How can a small helical protein grip a surface that mixes greasy side chains with charges of both signs? That is the problem at this site on a DUF6036 domain-containing protein from a Euzebyales bacterium, where valine, leucine and tyrosine lie among arginines and acidic residues.

Target: MSGYPLLDAARLRAAFGLLDRALARRRVKADVLLYGGAAMLLAYDADRSTRDADSVFRPDGPVLEAAAEVADELGLGRGWLNQQASVYLPPAATTHERAVFDRPVHDGPNLRVTAMNPRYLLAMKVHASRGDQDVTDIGVLADALGLADATEVLAVAQDVYGDEPLPARSRPAVETALERRGGERGRNGS

Starting binder, 63 residues: SAEADRQRALIEIIMRPIRQHIAKLRRQIAAAGGARRRGLEEELALMQRRLRRLQRELKPVNQ

Predicted structure:
Amino acid sequence: MSGYPLLDAARLRAAFGLLDRALARRRVKADVLLYGGAAMLLAYDADRSTRDADSVFRPDGPVLEAAAEVADELGLGRGWLNQQASVYLPPAATTHERAVFDRPVHDGPNLRVTAMNPRYLLAMKVHASRGDQDVTDIGVLADALGLADATEVLAVAQDVYGDEPLPARSRPAVETALERRGGERGRNGS
Amino acid sequence: SAEADRQRALIEIIMRPIRQHIAKLRRQIAAAGGARRRGLEEELALMQRRLRRLQRELKPVNQ
Repeated sequence: MSGYPLLDAARLRAAFGLLDRALARRRVKADVLLYGGAAMLLAYDADRSTRDADSVFRPDGPVLEAAAEVADELGLGRGWLNQQASVYLPPAATTHERAVFDRPVHDGPNLRVTAMNPRYLLAMKVHASRGDQDVTDIGVLADALGLADATEVLAVAQDVYGDEPLPARSRPAVETALERRGGERGRNGS
Repeated sequence: SAEADRQRALIEIIMRPIRQHIAKLRRQIAAAGGARRRGLEEELALMQRRLRRLQRELKPVNQ
């Protein structure tokens, strides 16, 4: 389905620089709020690539137009910057936006990009728990938060989502993630 | 206030894809049966719950 190149940190930073300039030509100032793999890549120095930048941006019409121009210039897919996963954002993303998206990624004349912090990223990954990448990301985020106990990790995610129950698959995904991190730490510490 | 306007704009932007997802789920449910249909119905209920929450957030907190 996708024939577009993966995004690494350098390509994403270049894309945001071009986006800033495209917005300037349109006389628009915009915010981009990042989560998912792009947030992990840019704000937390994860050594990985991602297919796109999961986000919410405002104003969305002008940002979409500018992002299409950037895609053409860099040979990226037109959905490289997209809002499709925003349906899964936790409640605090709207009620406490600044506390959730508090990690600076880009701050230019016409564009500010901030990333979701590890607590909320962890909760989103635990809620999703749909594949091996989610398991890997849970481990990275749990380490960043100093959480080594599956019950603690699940409690953080449940607190973030309030009354919304976590899927049954979340517990085994968290247990697997922590087991992998524990084995990795033991190997490095020896 | 500028903060309230910013929050309202974010809520409205997020509600659009939720509405689109609900419409897609309804079409898929109409064509599905068995366990697949039950899974789609659970996701629909989740999206409807999230939409209602966001609609409540749009109401001003005054007075």

Structures and outcomes alike are computed, with each change in binding reflecting how a structure prediction model rates that variant's interface. Binder helix 1 runs along the target's Leu33, Val56 and Asp60, while helix 2 faces its Tyr88, Pro91 and Glu164. Each step mutates the reference, the best design so far.

Problem: What does E43R+R53M+E57F do to helix 2?

Solution: Predicted affinity is far lower. Binder Arg43 retains the hydrogen bond to target Tyr88, and Met53 still meets target Pro91, but Phe57 cannot reproduce glutamate's hydrogen bond to target Thr94. That loss may matter, although the mutations are not tested separately.

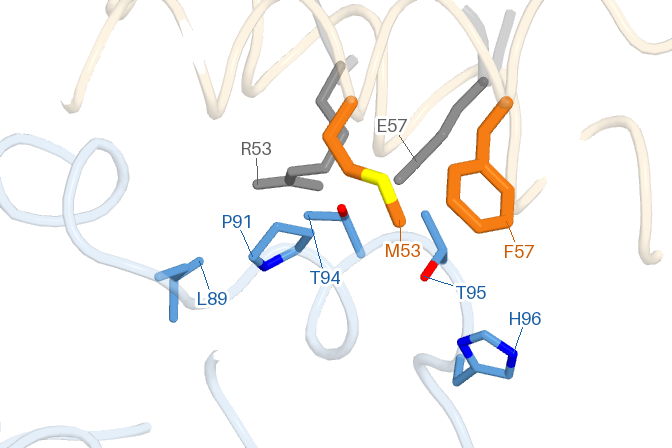
E57F and R53M near target Pro91, Thr94 and Thr95, with old side chains gray, new ones orange and target residues blue. These views use one predicted model apiece and draw its polar contacts as dashes; only those that persist from model to model count as bonds in the text.

Problem: How does R6L+L10I+L46T, spanning both helices, fare?

Solution: It ranks lower. Replacing binder Arg6 removes a charge close to target Arg58 and Arg98, but also a backbone hydrogen bond to Arg58. Binder Ile10 loses target Leu33, while Thr46 stays against target Glu164. A looser helix 1 is a plausible cause.

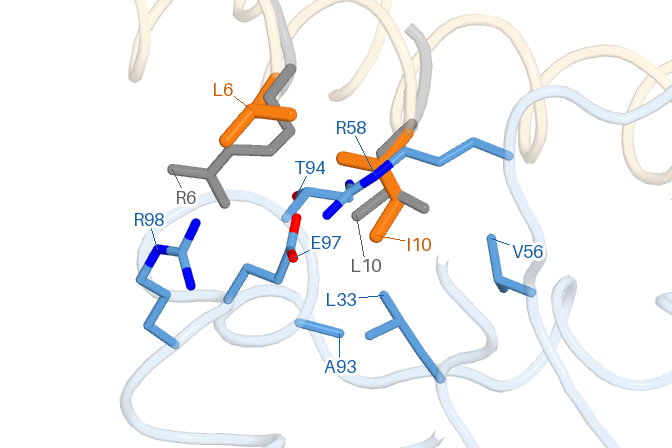
L10I and R6L beside target Leu33, Val56, Arg58 and Arg98.

Problem: What follows from E43Q+R50M+L54K in helix 2?

Solution: By the model, binding is far less likely. In the reference, binder Glu43 hydrogen-bonds to target Tyr88, Arg50 bonds to target Val87's backbone and Glu164, and Leu54 grazes target Thr94. The variant cannot be placed reliably, so contacts do not reveal which mutation is responsible.

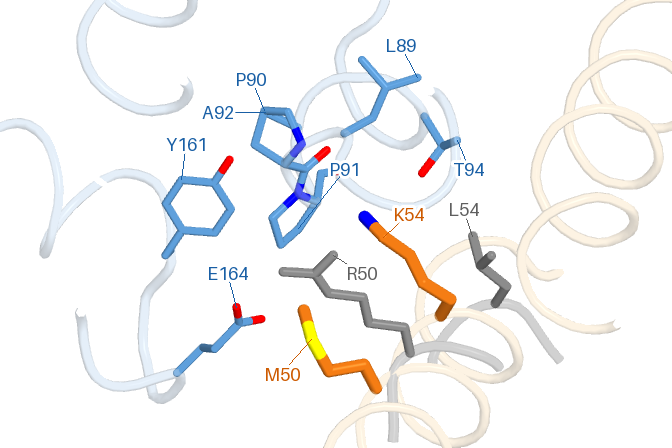
R50M and L54K laid onto the earlier pose, near target Pro91, Thr94 and Glu164.

Problem: What is the effect of E3S, at the start of helix 1?

Solution: The ranking is essentially unchanged, and the reference stays. Binder Glu3 forms a salt bridge with target Arg98, whereas serine finds no lasting partner. The bridge apparently contributes little.

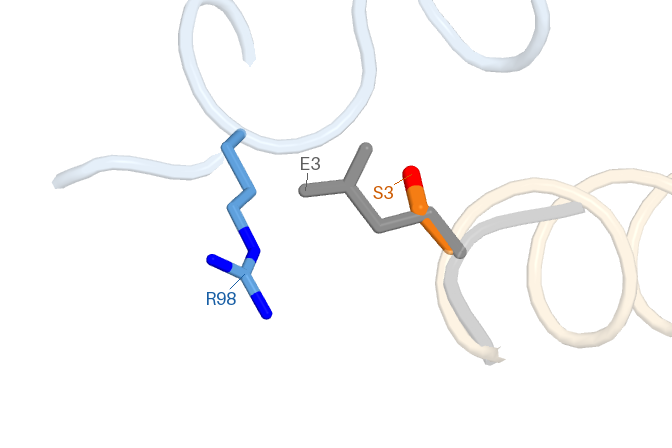
E3S beside target Arg98.

Problem: Does L46N, a polar swap in helix 2, change anything?

Solution: Predicted affinity is about level, so the mutation is not kept. Asparagine rests against target Glu164 as leucine does, suggesting that this contact needs no hydrophobic side chain.

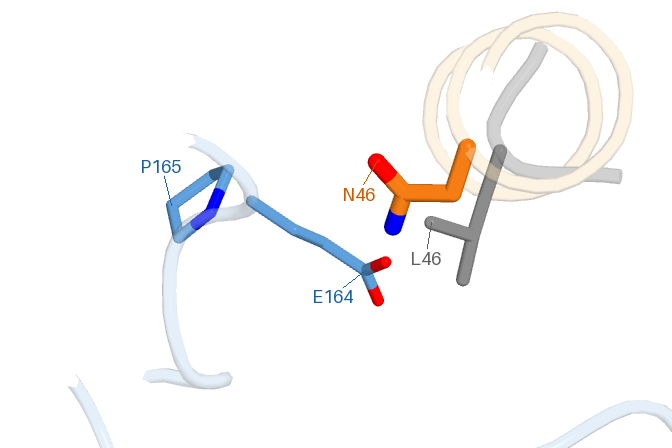
L46N near target Glu164 and Pro165.

Problem: How does the site respond to L10F in helix 1?

Solution: The variant is predicted to bind more weakly. Binder Leu10 nestles among target Leu33, Val56, Thr94 and Glu97. Phenylalanine also reaches Leu89, Ala93 and Phe101, but binder Ile14 loses target Leu89, and binder Arg6 its backbone hydrogen bond to target Arg58. The ring seems to gain contacts at its neighbors' expense.

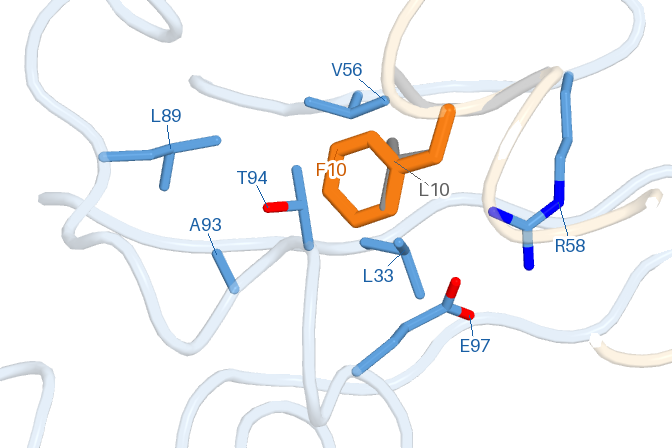
L10F among target Leu33, Val56, Leu89 and Thr94.

Problem: What happens when R50Q removes a charge from helix 2?

Solution: It ranks higher and becomes the reference. Glutamine keeps the hydrogen bond to target Val87's backbone, giving up arginine's contact with Tyr88 and salt bridge with Glu164. Binder Arg49 takes over that bridge, and binder Glu43 and Leu46 settle against Tyr88. A shorter side chain may let its neighbors fit better.

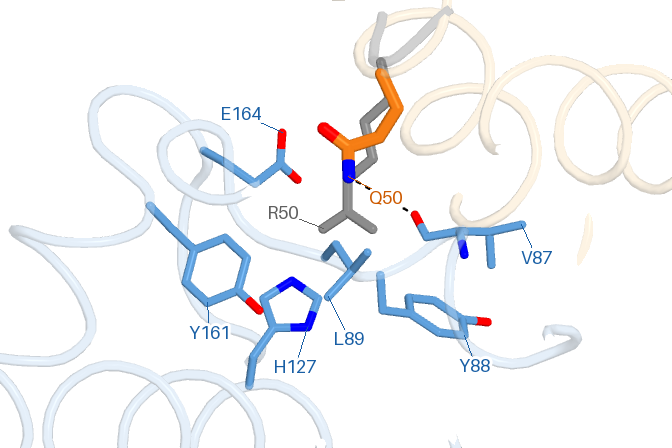
R50Q near target Val87, Tyr88 and Glu164.

Problem: Where does I14T, in helix 1, leave the design?

Solution: Predicted affinity is lower. Binder Ile14 leans on target Ser86 and Leu89, whereas threonine only brushes Val56, Leu89 and Thr94. It is probably too small and polar for this greasy spot.

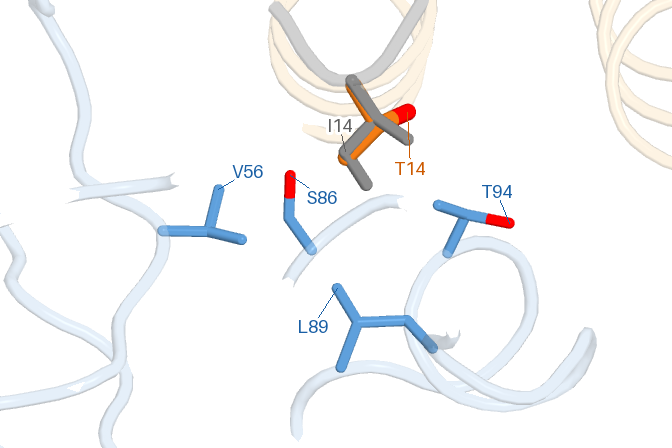
I14T among target Val56, Ser86, Leu89 and Thr94.

Problem: What comes of introducing rings through H21W+L46H+E57H?

Solution: The design ranks far lower. Binder Trp21, like the histidine it replaces, makes only glancing contact. Binder His46 trades target Tyr88 for His127, and His57 loses the hydrogen bond to target Thr94. That loss echoes the first step, though again other mutations accompany it.

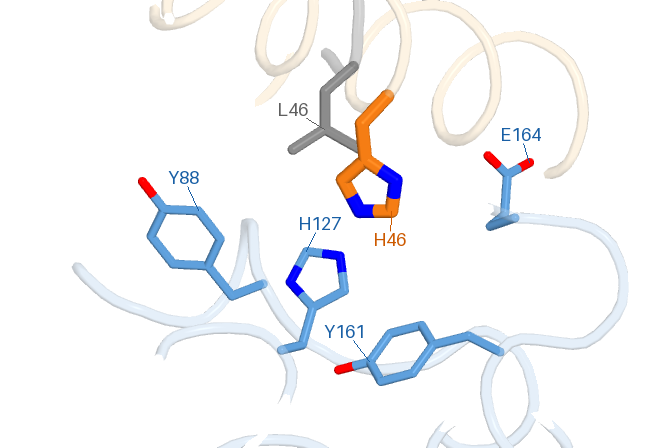
L46H near target Tyr88, His127 and Glu164.

Problem: How does P17M, within helix 1, compare?

Solution: It is predicted to bind more tightly and is carried forward. Proline touches target Val87, while methionine extends to Gln83. Binder Ile13 gains target Val56 and binder His21 closes on Val87, although binder Gln50 loses its backbone hydrogen bond and Leu46 leaves target Tyr88. Removing a helix-distorting proline may seat helix 1 better.

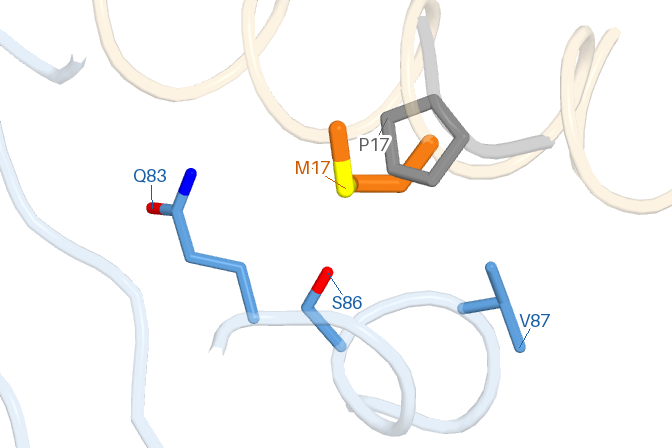
P17M beside target Gln83, Ser86 and Val87.

Problem: What about R16M, one position earlier?

Solution: The model finds binding far less likely. Binder Arg16 forms a salt bridge with target Asp60, which uncharged methionine cannot do, and the variant has no dependable placement. This single mutation suggests that the bridge anchors helix 1.

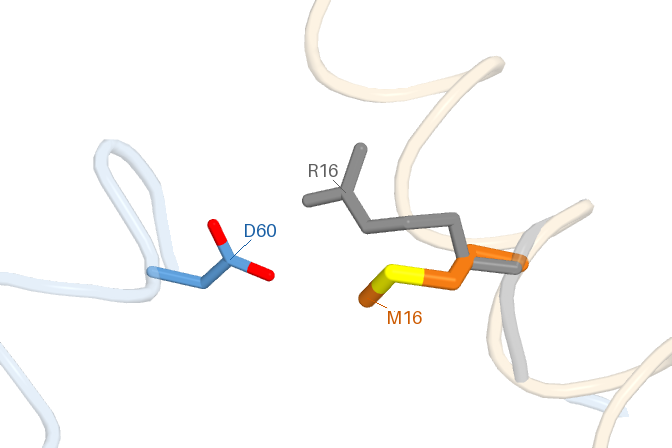
R16M laid onto the earlier pose, beside target Asp60.

Problem: What does H21Y+Q50H+P60E do across the two helices?

Solution: Predicted affinity is higher, making this the reference. Where glutamine makes only faint contact, binder His50 hydrogen-bonds to target Val87's backbone and Glu164. Binder Arg49 shifts its salt bridge from Glu164 to target Asp163. Binder Tyr21 keeps the Val87 contact, and Glu60, like the proline before it, stays clear of the target. His50 is an appealing explanation, but is not isolated.

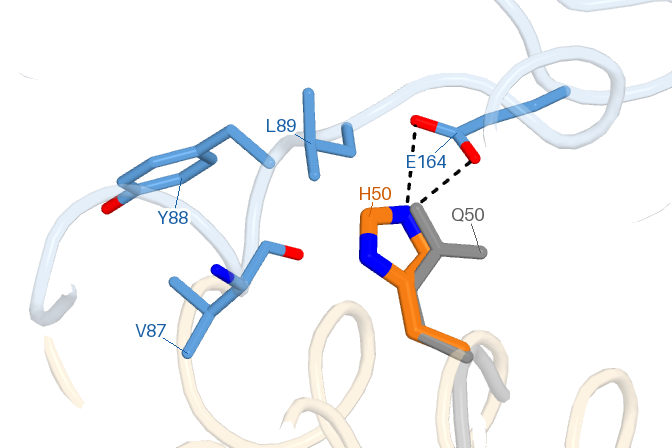
Q50H near target Val87, Tyr88 and Glu164.

Problem: How does the redistribution of charge in I11R+L46E+R53L turn out?

Solution: It ranks lower. Binder Arg11 adds a hydrogen bond to target Thr94's backbone, but binder Gln7 loses its own. Binder Leu53 preserves the contact with target Pro91. Binder Glu46 bonds to target His127 yet sits near Glu164, so repulsion may contribute.

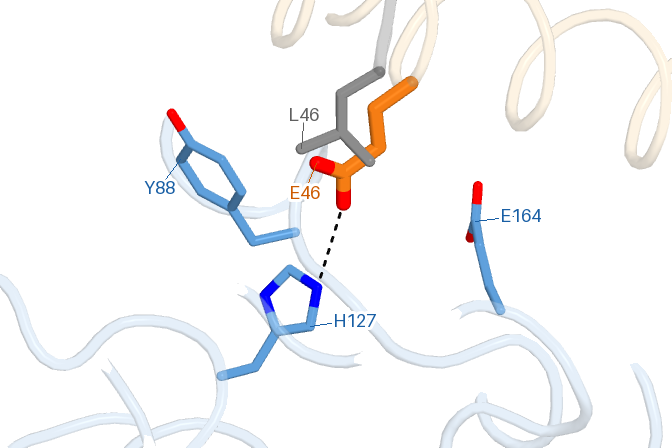
L46E near target Tyr88, His127 and Glu164.

Problem: What results from M17P+Q20E+H50R, which restores two starting residues?

Solution: Weaker binding is predicted. Binder Pro17 exchanges target Gln83 for Val87, Arg50 bonds to Val87's backbone and target Glu164, and position 20 remains out of contact. Binder Ile13, Ile14 and Glu43 lose packing against target Val56, Ser86 and Tyr88, respectively. This fits the earlier gains from replacing Pro17 and Arg50, without apportioning the loss.

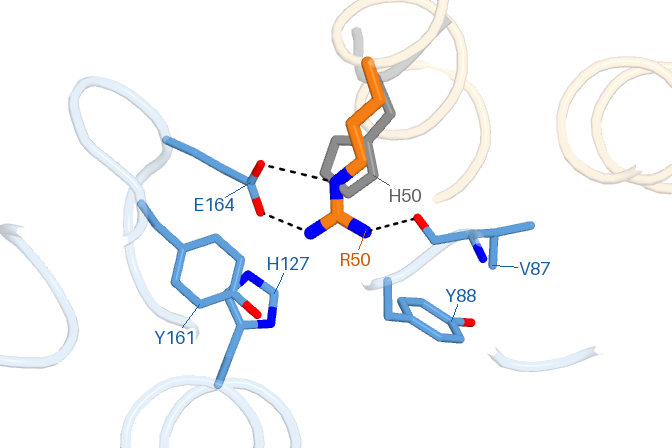
H50R near target Val87, Tyr88 and Glu164.

Problem: What is the outcome of L10H+I18M+L46I?

Solution: Binding is less likely, by the model. Binder His10 gains a hydrogen bond to target Glu97 but loses Leu33, and binder Ile14 slips off target Leu89. Binder Met18 retains target Val87, while Ile46 only skims Glu164. A polar ring may fit poorly at position 10, though the other mutations could contribute.

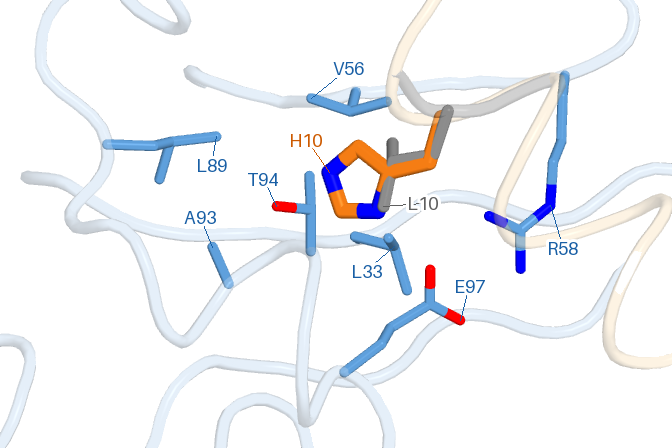
L10H among target Leu33, Val56, Thr94 and Glu97.

The best design overall comes from the twelfth step. It carries P17M+H21Y+R50H+P60E relative to the start and ranks far higher, with a confidently predicted interface.

Final binder: SAEADRQRALIEIIMRMIRQYIAKLRRQIAAAGGARRRGLEEELALMQRHLRRLQRELKEVNQ

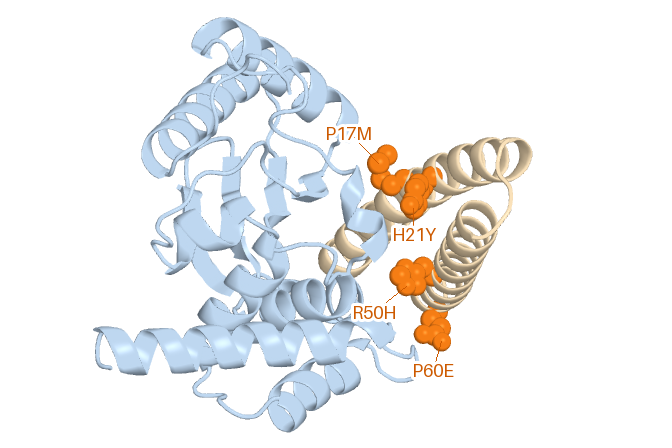
The final complex, with the target pale blue, the binder pale orange and side chains that differ from the start as orange spheres.

On binder helix 1, the predictions favor aliphatic side chains: Leu10 against target Leu33 and Val56, Ile14 against Leu89, and methionine rather than proline at 17, reaching Gln83. They also favor positively charged Arg16 opposite target Asp60, while binder Ile18 and Tyr21 cover target Val87.

On helix 2, they favor glutamine over arginine at 50, and the best design has histidine there, bonding to target Val87's backbone and Glu164. Binder Glu43 engages target Tyr88 and Arg130, Arg49 pairs with target Asp163, and Glu57 bonds to target Thr94, although their individual importance is untested. Binder position 3 tolerates serine, and 46 asparagine.

The predictions argue against a bulky ring at binder position 10, a small polar residue at 14, losing the charge at 16 and, more tentatively, an acid at 46 or a ring at 57.